# Fitting a nanobody to a GNAT acetyltransferase

The starting design is a nanobody of 118 residues with no reliably predicted position on its target, an acetyltransferase (GNAT) domain-containing protein from Chryseolinea. All structures and effects described here come from computer prediction, not from measurement.

Target sequence: MFFTIHHRNPTLAEYQTLRQRVSWPAFDDALAGAGLSKSLFSVVIQNEHGHTVGMGRIVGDDALYFNIHDVIVVPECQRQGVGKMIVKELLAYADKKGGTNSQIGLSSSKGREAFYRAFGFTERPNDRMGAGMVLVKK

Starting nanobody: QVQLQESGGGLVQAGGSLRLSCAGSGRTVSLFQMAWFRQAPGKEREFVSSILWLGGVTVYRDSVKGRFTIARDNAANAVYLQMNSLKPEDTAVYYCAASVRGPGGVYWGQGTQVTVSS

Predicted structure:
């Protein structure tokens, strides 16, 4: 496939469709819209037909902490280097904005840890850092 | 805006080799991906190979893996397709394509004919 990369937030419709395509929980439209508007930087991937087939975004303070979220590639476009393209663009943004000791973080989907290790991410827990922690509001 | 010019096509016997070239011209080097497509008479245009410009990640159509190699020359704004062990079924017009970052578009060359005789 031939892909294009766009430096923009996905539209709300693109975002909700991408999440559905990978069977992720839905967000309320107002909540998703509010969250997307807080992105520091986003990429959208389209195929040669103009369909949106992937995304990724960064949230954070644009200096000390950068958090990668919503790295999504639709099933039919997986294993073609699209996910690698997305993460490389996100890391290039954070590298430009951050400095010494800035942190770029993410929570990997189960089974994707090796993919992220290839970019130099360190898994937690380890000999210096405890486990990652998440609280899902109900 | 990027303009693309293909070259290196021609007639070759089965088992032979050709090297296609695609030179890009334009003001800003914002290339994201370059690719080769091909179209045989009466068939749809099909993907052959691609290369990410900045990362060098390559992708190949299954039927050409191990026979074709895509490579880039950043200084020349060019991409090459080395085609080895050519088969009659590789006969097609080969097109170069480029995508650019940001609000840029997709650009196509005019094509170069490859003919593989049995």
């Amino acid at each position: 496939m031939f892909f294009t990369i766009h430096h923009r937030n996905p539209t709300l419709a693109e975002y909700q469709t991408l999440r559905q395509r990978v069977s992720w929980p839905a967000f309320d439209d107002a909540l998703a819209g509010a969250g997307l508007s807080k992105s520091l930087f986003s990429v959208v991937i389209q195929n040669e037909h103009g369909h949106t087939v992937g995304m990724g975004r960064i949230v954070g303070d644009d200096a000390l902490y950068f958090n990668i979220h919503d790295v999504i590639v639709v099933p039919e476009c997986q294993r073609q280097g699209v996910g690698k393209m997305i993460v490389k663009e996100l890391l290039a943004y954070a590298d430009k904005k951050g400095g010494t000791n800035s942190q770029i973080g993410l929570s990997s989907s189960k089974g994707r840890e090796a993919f992220y290790r290839a970019f130099g991410f360190t898994e937690r827990p380890n000999d210096r850092m405890g486990a990652g922690m998440v609280l899902v509001k109900k | 805006q990027v303009q693309l010019q293909e070259s290196g096509g021609g007639l070759v016997q089965a088992g032979g080799s050709l090297r296609l070239s695609c030179a890009g011209s334009g003001r800003t080097v914002s290339l994201f991906q370059m690719a080769w497509f091909r179209q045989a008479p009466g068939k749809e245009r099909e993907f052959v190979s691609s290369i990410l410009w900045l990362g060098g990640v390559t992708v190949y159509r299954d039927s050409v893996k191990g026979r074709f190699t895509i490579a880039r020359d950043n200084a020349a704004n060019a991409v090459y397709l080395q085609m080895n062990s050519l088969k009659p079924e590789d006969t097609a017009v080969y097109y170069c394509a480029a995508s650019v970052r940001g609000p840029g578009g997709v650009y196509w060359g005019q094509g170069t004919q490859v003919t593989v005789s049995s």

Numbering runs sequentially along each chain rather than following an antibody scheme. All replacements are in the nanobody, whose binding loops are CDR1, CDR2 and CDR3. Each mutant is compared with the baseline, the best design up to that point.

## 1. A97G+V100S+R101H

Making these three CDR3 side chains smaller is predicted to weaken binding. Neither the starting design nor the mutant docks convincingly, so contacts cannot explain the difference.

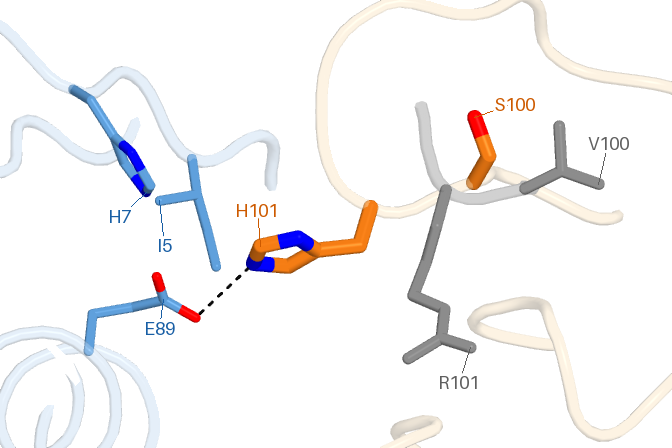
R101H and V100S near target I5, H7 and E89, with the old binder overlaid on the new pose (old side chains gray, new ones orange, target residues blue). The close-ups each come from a single predicted structure, whose polar contacts are dashed; some don't hold up in repeat predictions, and the text doesn't count them.

## 2. L52F+G55N+S99T

With an aromatic ring and an amide added to CDR2 and a methyl group to CDR3, predicted affinity is lower. The nanobody's placement remains uncertain, and so does the cause.

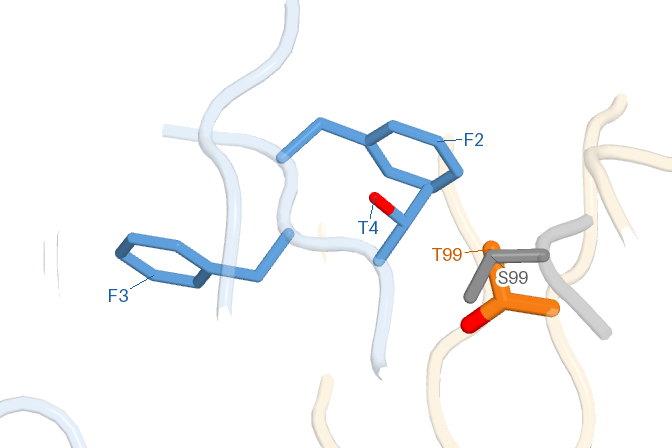
S99T beside target F2, F3 and T4.

## 3. A35R+S99P

Arginine in CDR1 and proline in CDR3 are together predicted to destabilize the complex. Arginine adds bulk and charge, while proline restricts the backbone, but there is no dependable interface against which to judge either.

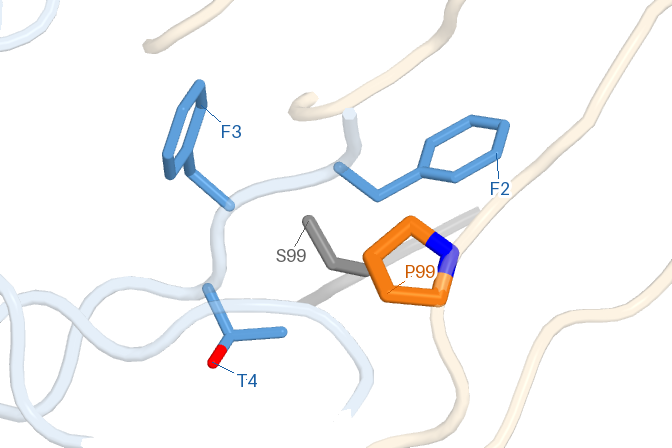
S99P with target F2, F3 and T4.

## 4. Q33M+S99I

Exchanging polar residues in CDR1 and CDR3 for hydrophobic ones is expected to reduce affinity. The extra nonpolar surface yields no settled binding mode, and the starting design remains the baseline.

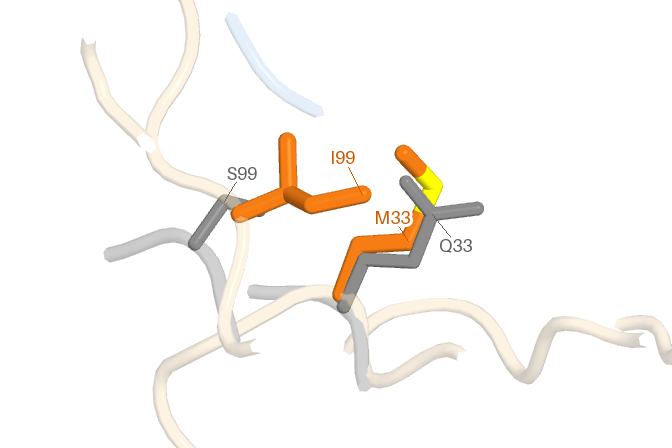
Q33M and S99I, with the old binder overlaid on the new pose and no target residue near enough to draw.

## 5. F32Y+V59T+S99D

This mutant makes one position in each loop more polar, and its predicted affinity is lower. Again the models are too uncertain to supply a structural reason.

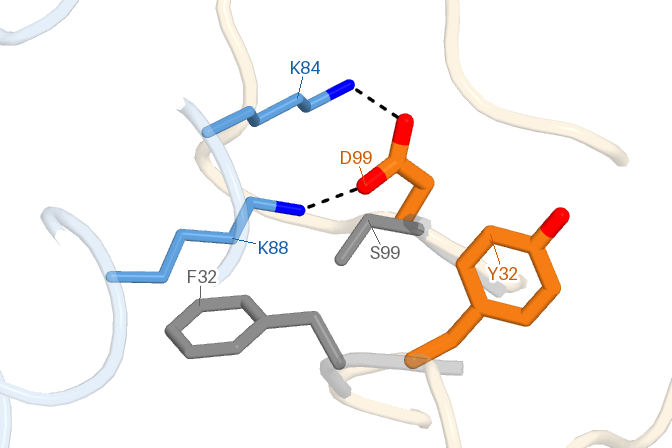
S99D and F32Y with target K84 and K88, the old binder overlaid on the new pose.

## 6. L52F+L54S+V57D

These three CDR2 replacements are predicted to strengthen binding greatly. The nanobody now takes a defined position against a target helix and nearby loops. Its F52 lies against target F3, G81, V82 and M85, a nonpolar patch well suited to an aromatic ring. Binder D57 rests on target G81 and forms a salt bridge with K84 on the helix, while the small S54 only grazes target M85 and K88.

Hydrophobic packing beside a charge pair plausibly fixes the orientation. No replacement can be credited alone, and L52F gave no defined pose with its other partners in mutant 2. All three enter the baseline.

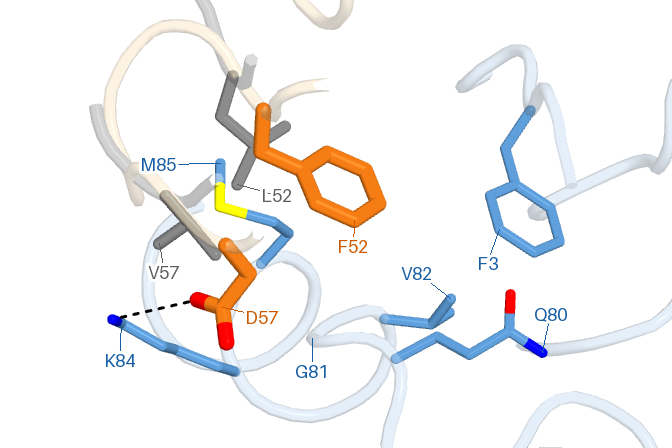
L52F and V57D among target F3, Q80, G81, V82, K84 and M85.

## 7. S54H+D57N+G102K

Two replacements in CDR2 and a lysine in CDR3 are predicted to destabilize the complex. The neutral N57 lies against target Q80 and G81 but lacks the salt bridge to K84, a likely cost. H54 touches target M85 and K88 as lightly as serine did. K102 finds no lasting partner, whereas glycine brushed target I5. The baseline is unchanged.

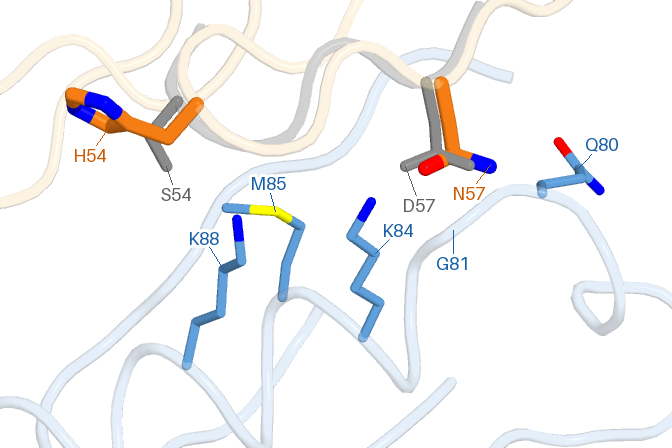
D57N and S54H near target Q80, G81, K84, M85 and K88.

## 8. V59N+R101L+P103S

Predicted affinity is higher with these changes to CDR2 and CDR3. N59 keeps valine's packing against target Q80 and adds a hydrogen bond to that residue's backbone. L101 still rests on target E89, although arginine's salt bridge to it and contact with target I5 are gone. S103 lightly touches target I5 and H6, where proline made no steady contact.

The unchanged glycines nearby gain backbone-to-backbone hydrogen bonds: binder G102 with target I5 and H7, and binder G104 with target I5. Removing proline may free CDR3 to pair with this target strand, though the mutant does not isolate that effect. All three replacements are carried forward.

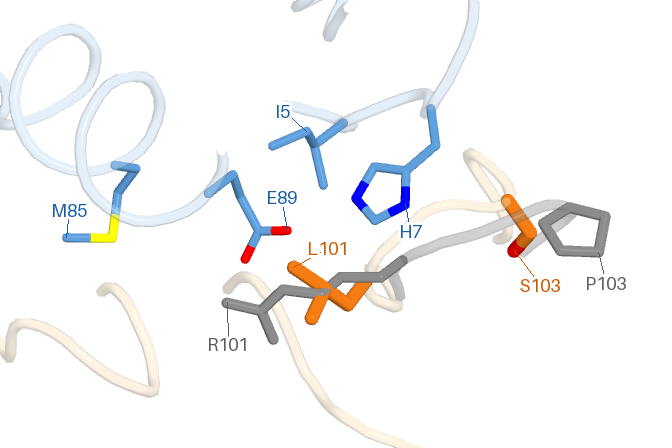
R101L and P103S alongside target I5, H7, M85 and E89.

## 9. G55N+G105L

Replacing one glycine in CDR2 and another in CDR3 is expected to enhance affinity. The contacts do not show why. N55 skims target K84 and M85 just as glycine did, and position 105 has no steady target partner before or after. Binder D57 even loses its packing against target G81. Reduced loop flexibility is one possible explanation. This mutant becomes the baseline.

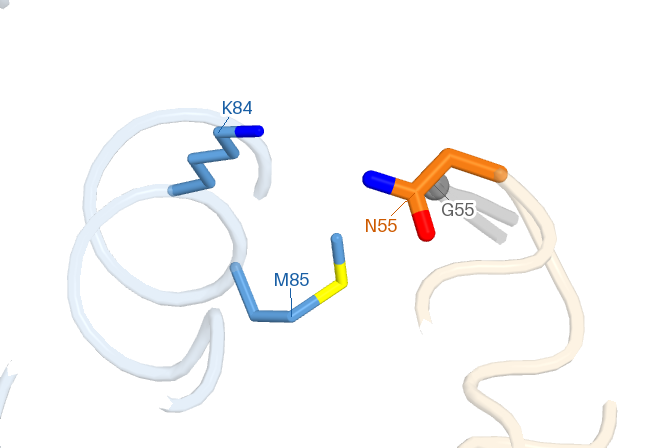
G55N next to target K84 and M85.

## 10. N59V+L105K+V106I

Restoring valine in CDR2 while altering two CDR3 residues is predicted to weaken binding. The V59 side chain cannot hydrogen-bond to the backbone of target Q80 and makes only glancing contact with Q80 and M1. K105, like leucine, has no steady partner. I106 keeps the contact with target F2 and also reaches T4, but this added packing apparently fails to offset the other changes, of which the lost hydrogen bond is the most visible.

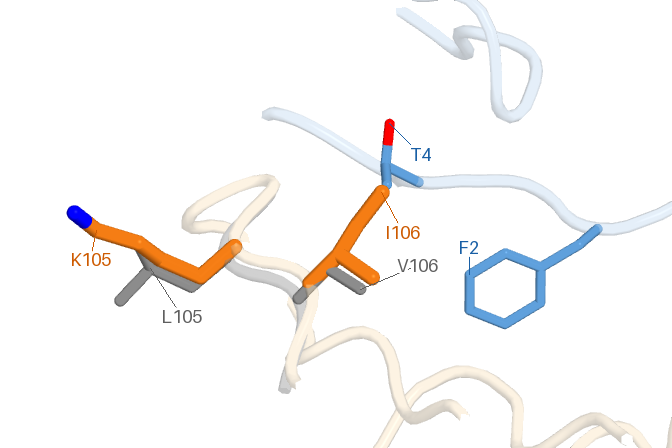
V106I and L105K with target F2 and T4.

## 11. N59S+S99E+G102K

A shorter side chain in CDR2 and two new charges in CDR3 are predicted to destabilize the complex severely, leaving no reliable pose. In the baseline, N59 bonds to target Q80, G102 pairs with target I5 and H7, and S99 fits against target F2 and T4 while hydrogen-bonding to the F3 backbone. Glutamate may be too large and too charged for serine's place, but any of the three changes could contribute.

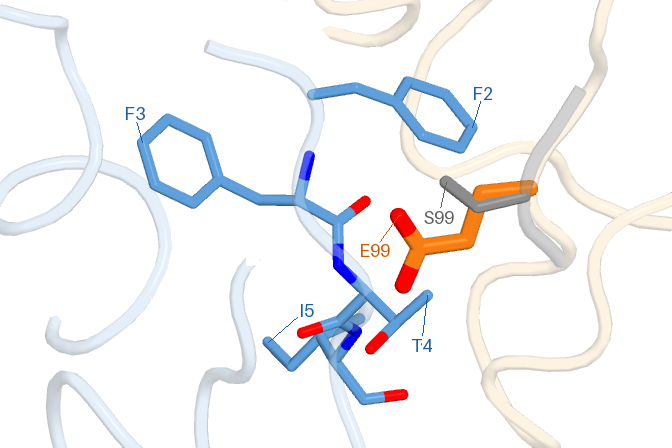
S99E overlaid on the earlier design's pose, with target F2, F3, T4 and I5.

## 12. A35E+N59V+S103I

With one replacement in each loop, predicted affinity is far lower, and the nanobody loses its defined position. Baseline A35 contacts the ring of target F2, a poor neighbor for a carboxylate. I103 adds bulk between the strand-pairing glycines, where serine only brushed target I5 and H6. Since mutant 10 stayed docked with N59V, the other two replacements probably add to the damage.

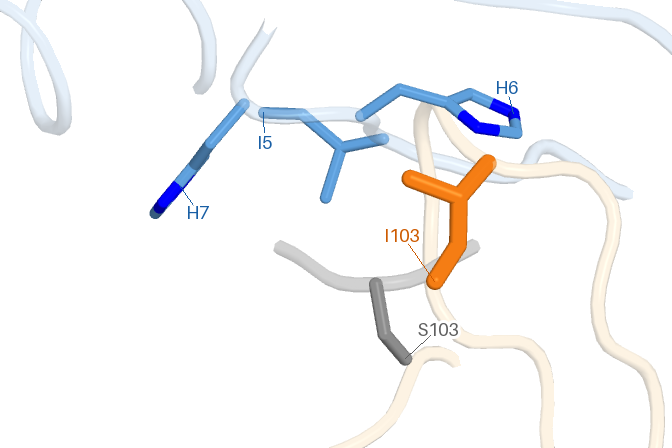
S103I overlaid on the earlier design's pose, beside target I5, H6 and H7.

## 13. N55W+G102Y

Large aromatic residues in CDR2 and CDR3 are expected to reduce affinity sharply. W55 lies against target K84, M85, K88 and F119, making much more contact than asparagine did. Y102 leans on target H7, but glycine's backbone hydrogen bonds to I5 and H7 disappear. This suggests that side-chain packing cannot substitute for the strand pairing, although tryptophan may carry a cost of its own.

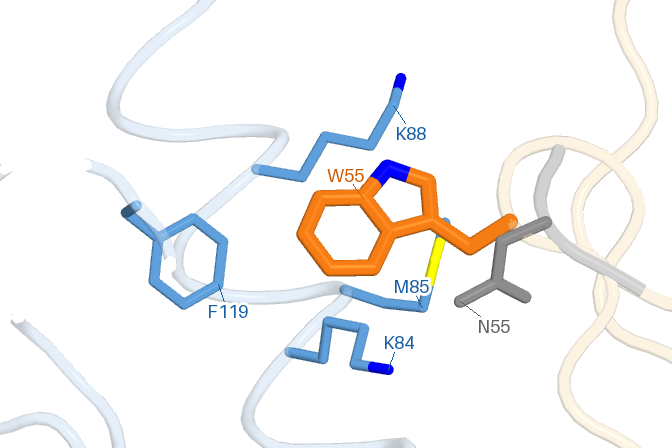
N55W among target K84, M85, K88 and F119.

## 14. F32V+Q33Y+S103V

These CDR1 and CDR3 replacements are predicted to weaken binding greatly, and no convincing pose remains. Baseline F32 spans target F3, T4, I5 and M85, linking the strand to the helix with a reach that valine probably lacks. Binder Q33 lies against target F2 and hydrogen-bonds to the F3 backbone, an arrangement that a rigid tyrosine may not reproduce. V103 puts a branched side chain in the strand-pairing segment. The separate contributions are unresolved.

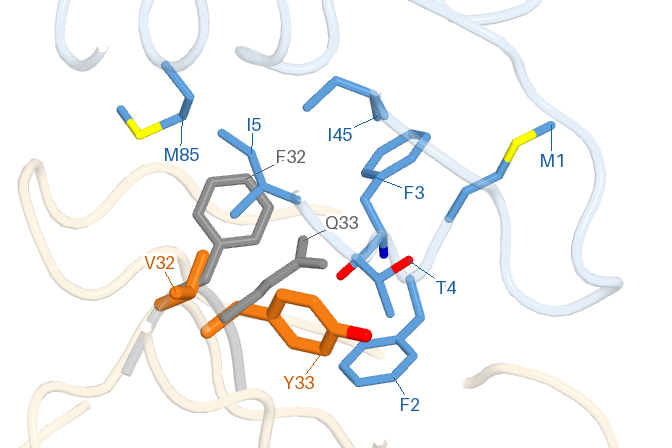
F32V and Q33Y overlaid on the earlier design's pose, with target M1 through I5, I45 and M85.

## 15. D57V+N59V+S99T

Two valines in CDR2 and a threonine in CDR3 give a far lower predicted affinity, with no dependable placement. The valines remove the groups that formed the salt bridge to target K84 and the hydrogen bond to target Q80. Threonine retains a hydroxyl, but its methyl group may crowd target F2 and T4. Losing both polar anchors of CDR2 is a plausible cause, though S99T may share in it.

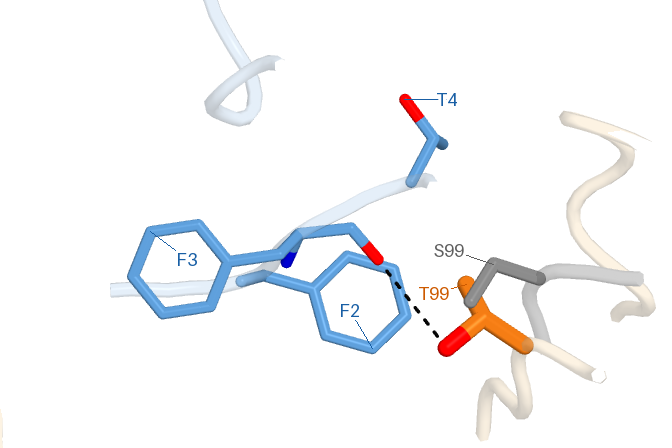
S99T near target F2, F3 and T4.

## What the target wants from a binder

The best design overall is mutant 9, whose predicted affinity is far higher than that of the starting design. It carries L52F+L54S+G55N+V57D+V59N+R101L+P103S+G105L, and its interface is modelled with confidence.

Final nanobody: QVQLQESGGGLVQAGGSLRLSCAGSGRTVSLFQMAWFRQAPGKEREFVSSIFWSNGDTNYRDSVKGRFTIARDNAANAVYLQMNSLKPEDTAVYYCAASVLGSGLVYWGQGTQVTVSS

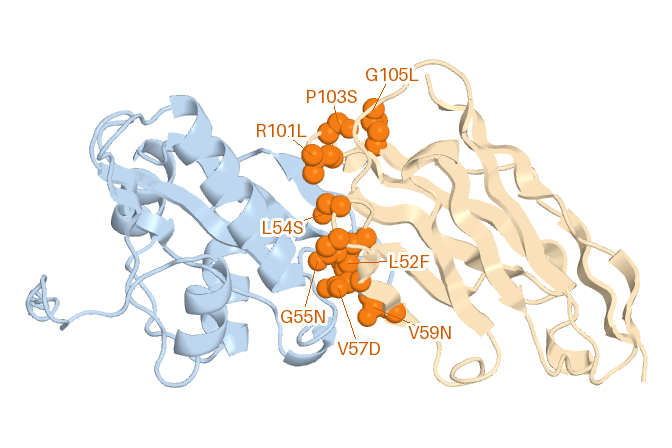
The whole final complex, with the target pale blue, the binder pale orange and side chains that differ from the start as orange spheres.

The predictions favor a binder that encloses the target's N-terminal segment. Binder Q33, A35, A97, S99 and V106 surround target F2, together with framework residues F37 and F47. Polar groups secure the neighboring backbone, with binder Q33 and S99 bonding to target F3, and binder S50 to target M1. Along the adjoining strand, the models favor glycines at binder positions 102 and 104, pairing with target I5 and H7, and a small serine between them.

At the helix and the loop before it, the favored arrangement has aromatic rings at binder positions 32 and 52 against target M85, a carboxylate at 57 for target K84, and an amide at 59 for the backbone of target Q80. Binder S54 and L101 add packing against target K88 and E89, respectively.

The predictions disfavor combinations that put bulk or charge at binder positions 35, 99 or 102, add a branched side chain at 103, shrink F32, or remove the polar anchors at 57 and 59. Because every mutant combines replacements, these preferences for individual positions remain inferences.